# Binding a carrier domain with a helical minibinder

How can a binder cover exposed hydrocarbon while accommodating the negative charges around it? That is the problem posed by this site on a carrier domain-containing protein from Planctomycetales, where valines lie among aspartates and glutamates.

Target sequence: MDSIEEQLQAMLEEKFGTRPELIDSLALIGVDSVGMAELTLDLESQFGISVDEEVVDVDTVAELAEYIRSRQPKN

Starting binder, 90 residues: SEIEREIRDIERFLREHRDAFRGLPRLYRDLRRVLYGLRDAYRRRDRDLFYYYARRFWDLRPFVKGQDRPVRVAYLKLLRLIRDIARFFQ

The predicted pose of the binder on its target:
């Protein structure tokens, strides 16, 4: 029911004031360095992942969802 | 403090991996400037100075994308420092 995409969109709406589309750029929805820094903590907590340096290359909400999916533990 | 230790660890990381920035001397200089600016903001409890350097840091992201792992790791370490200082100011 609540896909990674849906959970992420809800989280971003709560933090940045509007629900983004999957194709939206993180920079354009208001994510800046402080917002990204706080977001990484919330991503780790919500999705049970450890954020690594490859997150630097993520530009869109959809790409962030795929990044999260790739880091989630299988067990 | 833990933030001061984090700052020293990042400074050491940048120095130890200077060779990864051989073709990126401006980026290396700018990342170091951000590190020291964040340190000064933290030590002075200067919220405005913190946000100034947080913005300067964000402006560097396009130059870090696609670079070698040590360059991207340095960027992530600074992002985490910004997180920790931002929480300190809360």
């Amino acid at each position: 029911m609540d896909s990674i995409e849906e959970q992420l969109q809800a989280m971003l709406e709560e933090k940045f004031g509007t629900r983004p589309e999957l194709i939206d750029s993180l920079a354009l929805i208001g994510v800046d360095s402080v917002g990204m820094a706080e977001l990484t903590l919330d991503l780790e907590s919500q999705f049970g992942i450890s954020v690594d340096e490859e997150v630097v290359d993520v530009d869109t909400v959809a790409e962030l969802a795929e990044y999260i999916r790739s880091r989630q533990p299988k067990n | 403090s833990e933030i001061e230790r984090e700052i020293r660890d990042i400074e050491r990381f940048l120095r130890e991996h200077r060779d990864a920035f051989r073709g990126l001397p401006r980026l290396y200089r700018d990342l170091r400037r951000v590190l020291y600016g964040l340190r000064d903001a933290y030590r002075r409890r200067d919220r405005d100075l913190f946000y100034y350097y947080a913005r300067r840091f964000w402006d560097l992201r396009p130059f870090v994308k696609g670079q070698d792992r040590p360059v991207r790791v340095a960027y992530l370490k600074l992002l985490r420092l910004i997180r920790d200082i931002a929480r300190f100011f809360q």

All structures, and all verdicts on binding, are computed rather than measured. Each variant mutates the binder and is compared with the best design so far.

The binder presents helix 3, helix 4 and their connecting loop to the target's helical surface around Ser33 and Val34 and its acidic stretch from Asp52 to Asp59.

## The two contact helices

Does the variant with Trp58Met, Val64Leu, Lys65Met and Arg83Ser hold the target more tightly?

Prediction: Seemingly not; its grip loosens greatly, and no reliable complex emerges. The mutations remove a ring lying against target Asp32, Ser33 and Met36, a salt bridge to Asp59 and an arginine covering Ala37 and Leu41. Their individual effects cannot be separated.

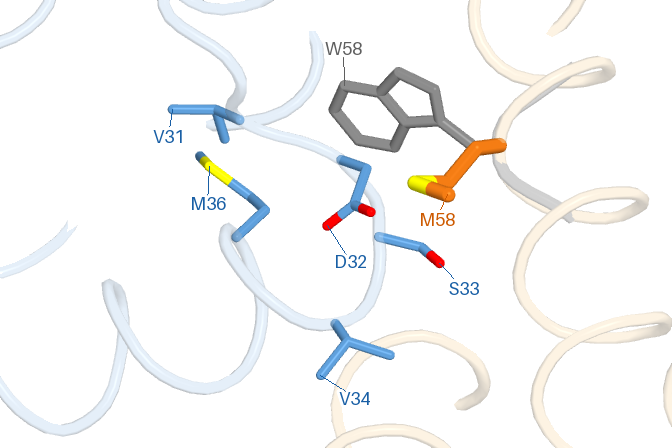
Trp58Met, laid onto the earlier design's pose near target Asp32, Ser33 and Met36, with the old side chain gray, the new orange and target residues blue. Throughout, dashed lines are the polar contacts of just the one model drawn; only those that persist from model to model count as bonds in the text.

Does Ala86Leu hurt binding?

Prediction: No, binding is essentially unchanged. On helix 4, alanine only grazes target Val34, whereas leucine rests against Val34 and Glu38. Losses elsewhere, including binder Phe50's contact with Val34, may offset this. The starting design stays.

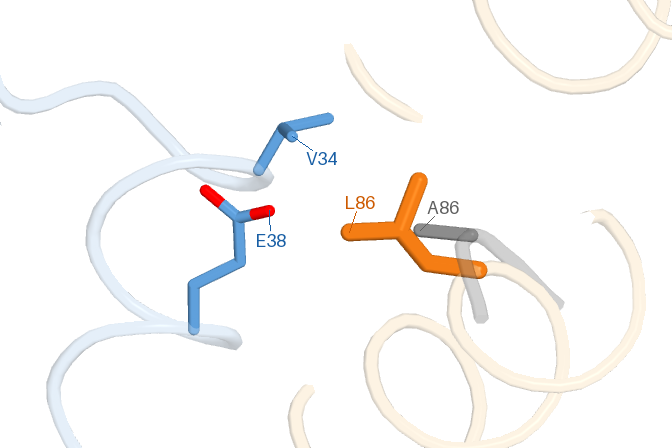
Ala86Leu beside target Val34 and Glu38.

Would Leu76Phe strengthen the binder's grip?

Prediction: Yes, it strengthens binding and is carried forward. The helix 4 leucine touches target Asp52 and Glu53; phenylalanine also reaches Val51 and Val55, probably burying more hydrocarbon. Binder Arg72 gains a salt bridge to target Glu54 as well.

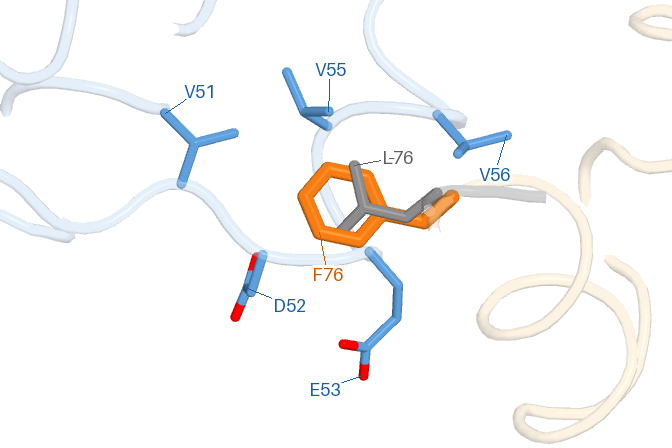
Leu76Phe with target Val51 through Val56.

## Around the target's acidic stretch

Should the combination of Ala54Tyr, Arg69Glu, Arg72Gly and Tyr75His be avoided?

Prediction: Yes, binding drops sharply, with no dependable pose. Both arginines had formed salt bridges, to target Glu53 and Glu54, and the new glutamate could repel those acids. Tyrosine might also crowd target Ser33.

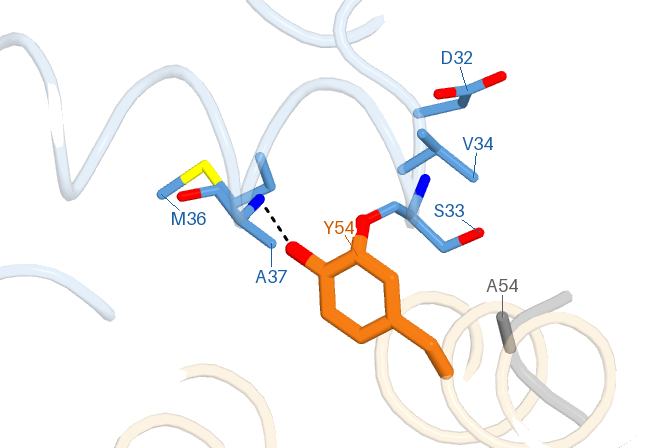
Ala54Tyr near target Ser33 and its neighbours.

Describe the change in affinity resulting from Arg69Tyr.

Prediction: Affinity falls. Tyrosine on helix 4 lies against target Glu53 but cannot reproduce arginine's salt bridge, suggesting that charge matters here.

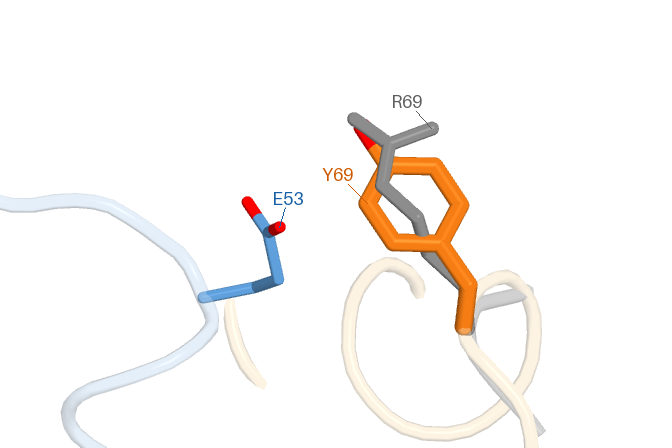
Arg69Tyr beside target Glu53.

Assume Phe57Ile, Arg61Trp, Val73Leu and Gln90Met are introduced. Does binding drop?

Prediction: Yes, steeply, and the binder has no convincing placement. Arg61 had paired with target Asp59 and hydrogen-bonded to the Val56 and Val58 backbone, while Gln90 had hydrogen-bonded to target Glu38. Hydrophobic replacements suit these roles poorly, though none is singled out.

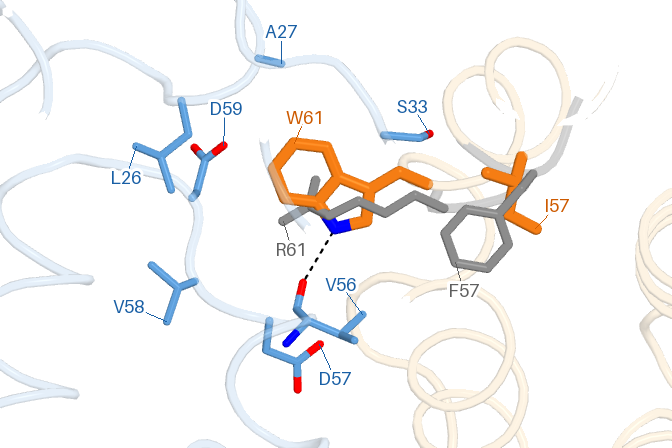
Arg61Trp and Phe57Ile near target Ser33 and Val56 through Asp59.

Does the Arg69Trp variant hold on more tightly?

Prediction: Seemingly not; its grip loosens. Tryptophan gives up the salt bridge and scarcely reaches target Glu53. As with tyrosine, a neutral ring appears a poor substitute for positive charge.

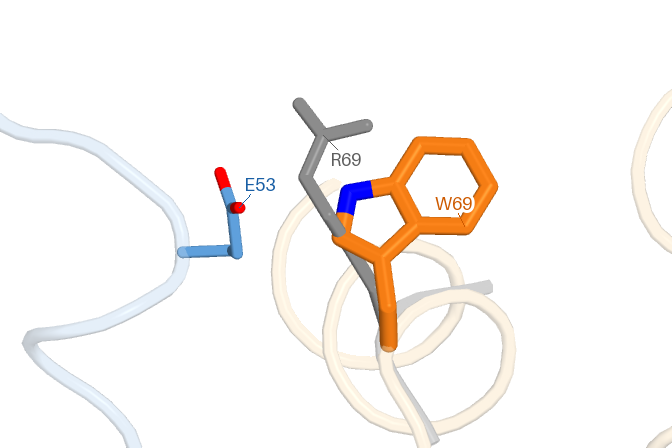
Arg69Trp beside target Glu53.

## Helix 3 and the connecting loop

Does Arg55His hurt binding?

Prediction: No, binding stays about level, and the mutation is not kept. Both side chains merely brush target Ser33, so there is probably little to gain or lose.

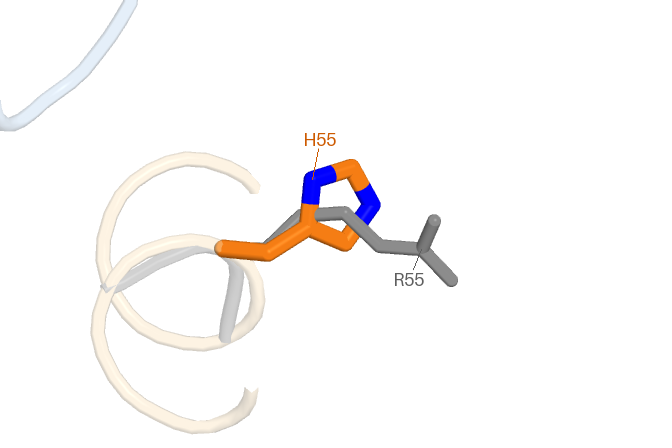
Arg55His, with no target residue close enough to draw.

Would Trp58Gln strengthen the grip?

Prediction: Yes, and it joins Leu76Phe in the best design so far. Tryptophan hydrogen-bonds to the backbone of target Val31 and touches Val31, Asp32, Ser33 and Met36; glutamine keeps only Asp32. These losses do not explain the gain, although a smaller polar group may sit more comfortably beside aspartate.

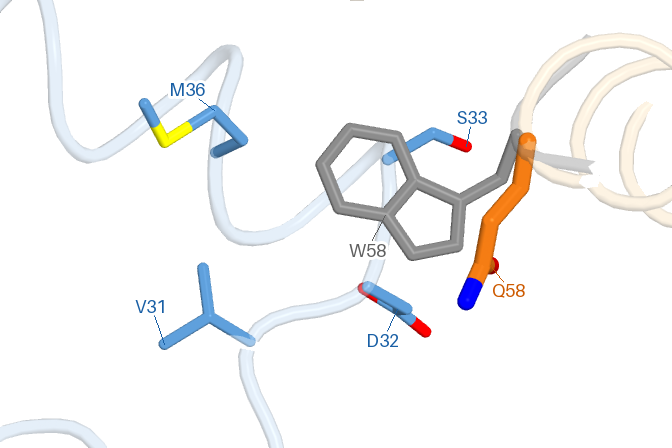
Trp58Gln with target Val31, Asp32, Ser33 and Met36.

Should Lys65Gln be avoided?

Prediction: Yes, binding drops. This loop lysine touches target Asp57 and forms a salt bridge with Asp59. Glutamine hydrogen-bonds to Asp59 and the Val56 backbone, but neutral bonds apparently cannot make up for the charge.

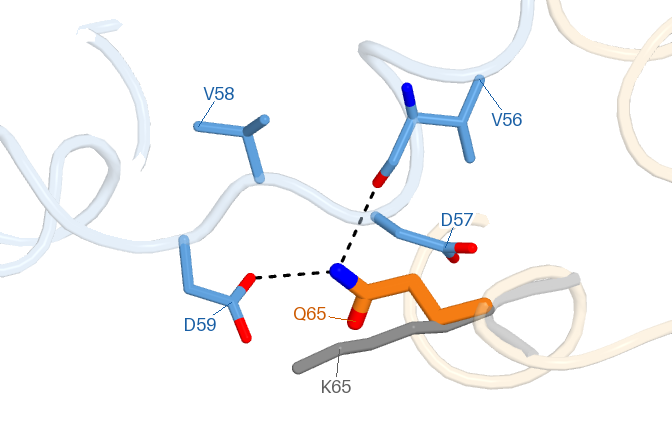
Lys65Gln beside target Val56 through Asp59.

How does affinity change with Ala54Met and Arg61Tyr?

Prediction: It falls greatly, leaving no trustworthy pose. Ala54's backbone had hydrogen-bonded to target Ser33, where methionine adds bulk, and tyrosine cannot supply Arg61's salt bridge to target Asp59. Either could be responsible.

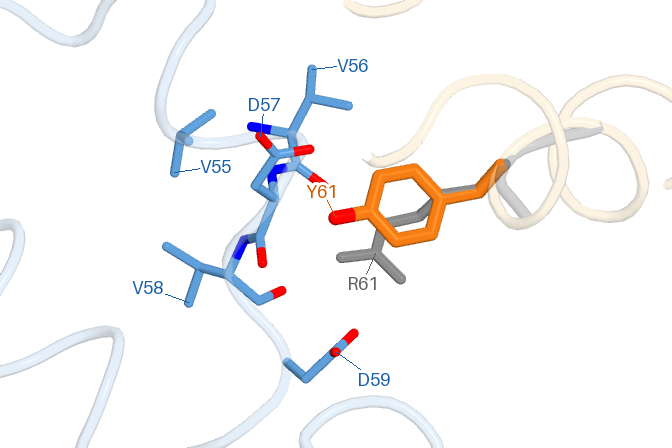
Arg61Tyr, laid onto the earlier design's pose near target Val55 through Asp59.

Suppose Arg61Val, Val73Ser, Ile82His and Arg87Trp are introduced. Does binding drop?

Prediction: Yes, severely, and the complex becomes uncertain. Besides removing Arg61's polar bonds, the variant puts polar groups where valine touched target Glu53 and isoleucine touched Val34, and a bulky ring by Leu41. The blame cannot be apportioned.

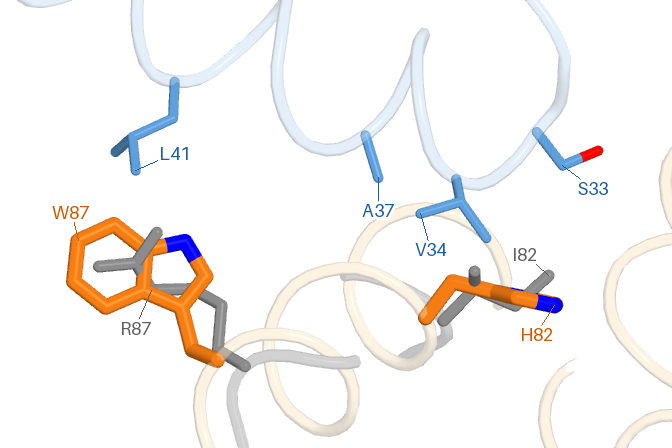
Ile82His and Arg87Trp near target Ser33, Val34, Ala37 and Leu41.

## Around target Val34 and Val56

Does the variant with Phe57Tyr and Ala86Val hold on more tightly?

Prediction: Seemingly yes, and both mutations are kept. Tyrosine preserves the ring contact with target Ser33, while valine reaches Val34 and Glu38. Binder Arg72 and Phe76 also settle against target Val56. Leucine at 86 made the same contacts without benefit, so those alone may not explain the gain.

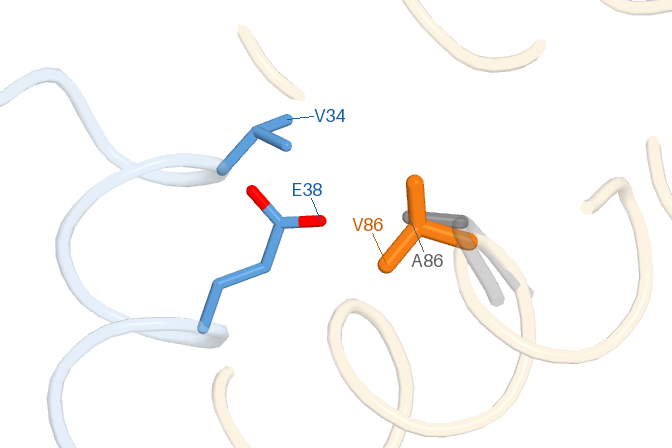
Ala86Val beside target Val34 and Glu38.

Do Ala54Leu, Gly66Arg, Val73Tyr and Ala74Val together hurt binding?

Prediction: Yes, they do. Leucine touches target Val34, but position 54 loses its backbone hydrogen bond to Ser33, and binder Phe50 and Tyr51 leave Val34, hinting at crowding. Positions 66 and 73 keep their partners, and 74 still has no steady contact.

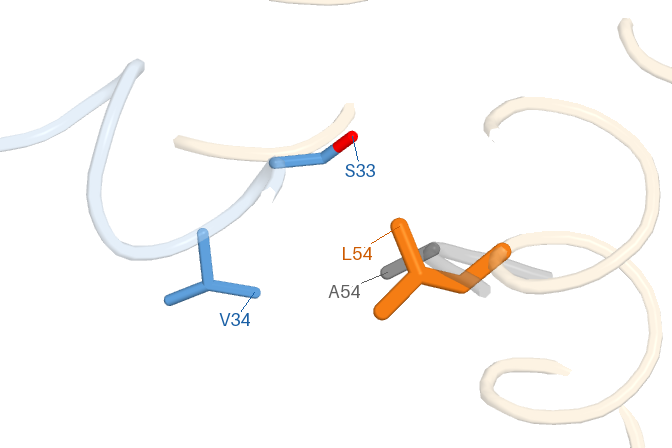
Ala54Leu beside target Ser33 and Val34.

Would Lys65Gln strengthen the grip of the current best design?

Prediction: No, it weakens the grip here too. Hydrogen bonds again replace the salt bridge to target Asp59, and binder Arg72 and Phe76 slip off target Val56. The repeat supports a role for lysine's charge.

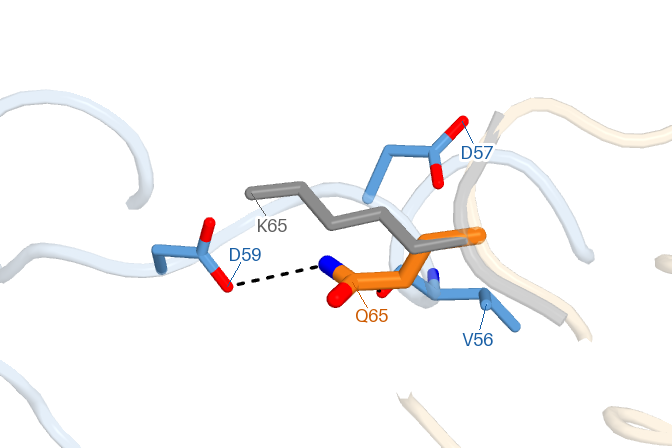
Lys65Gln with target Val56, Asp57 and Asp59.

Should the combination of Arg61Asn, Arg72His, Tyr75Ser and Phe76Trp be avoided?

Prediction: No, it boosts binding and is carried forward. Tryptophan keeps phenylalanine's contacts and adds target Thr40. Histidine trades the Glu54 salt bridge for a hydrogen bond and lies along Glu53, Glu54, Val56 and Asp57, while serine still touches Val56. Asparagine makes no steady contact, so Arg61 is dispensable in this setting. Binder Lys65 switches its salt bridge from target Asp59 to Glu63. Broader packing may drive the gain, but the credit belongs to the set.

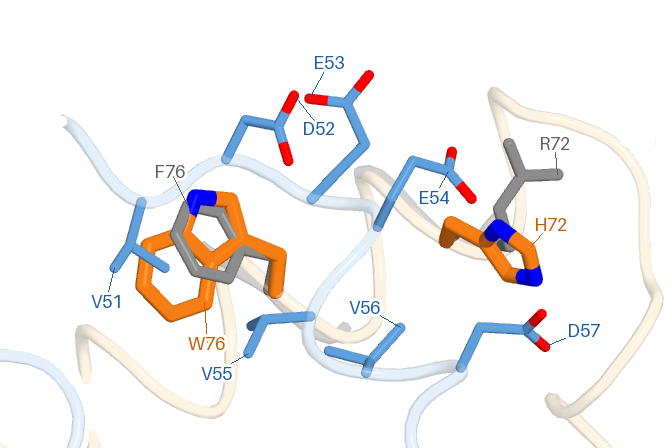
Phe76Trp and Arg72His with target Val51 through Asp57.

What happens to affinity with Phe50Met, Tyr57Leu, Gly66Lys and Arg69Glu?

Prediction: It falls sharply, with no credible pose. The rings touching target Val34 and Ser33 disappear, the loop loses a flexible glycine, and an acid replaces the partner of target Glu53. Repulsion is plausible but is not isolated.

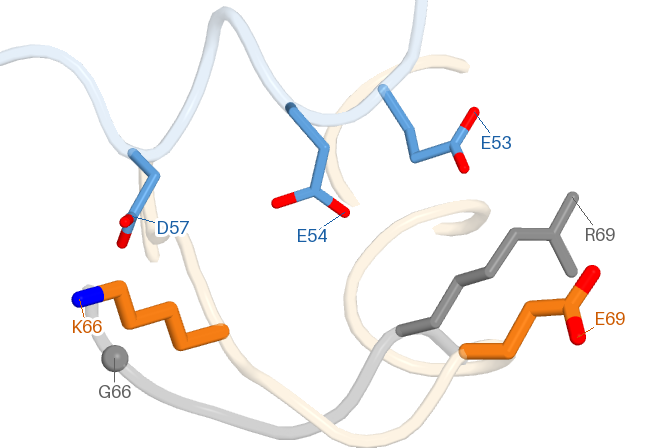
Arg69Glu and Gly66Lys, laid onto the earlier design's pose near target Glu53, Glu54 and Asp57.

## What the target wants

The best design overall carries Phe57Tyr, Trp58Gln, Arg61Asn, Arg72His, Tyr75Ser, Phe76Trp and Ala86Val. It is predicted to bind far better than the start, with a confidently modelled interface.

Final sequence: SEIEREIRDIERFLREHRDAFRGLPRLYRDLRRVLYGLRDAYRRRDRDLFYYYARRYQDLNPFVKGQDRPVHVASWKLLRLIRDIVRFFQ

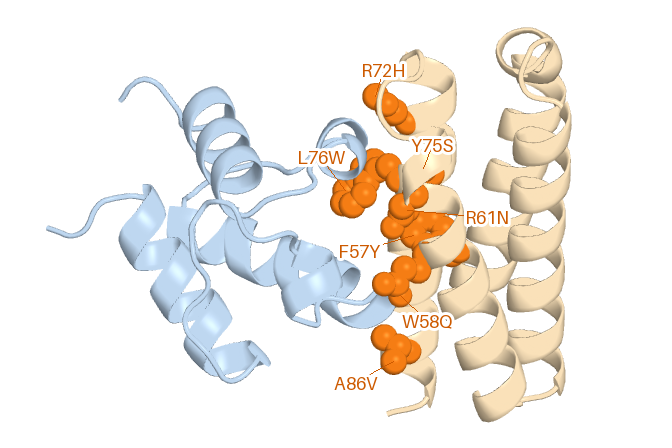
The final complex, with the target pale blue, the binder pale orange and side chains that differ from the start as orange spheres.

The predictions favor a large aromatic at binder position 76, covering target Val51, Val55 and Val56, flanked by positive charges: Arg69 for target Glu53, and Lys65 for Asp59 or Glu63. At binder position 58, they prefer glutamine to tryptophan.

With less direct evidence, they favor histidine at 72 along the acidic stretch, a ring at 57 against target Ser33, and hydrophobic residues at binder positions 50, 51, 82 and 86 around target Val34.

Avoid neutralizing binder position 65 or 69. Be wary of an acid at 69, bulk at 54 and hydrophobic residues at 61, although these appear only in combinations. Throughout, suitable chemistry seems to matter more than simply adding contacts.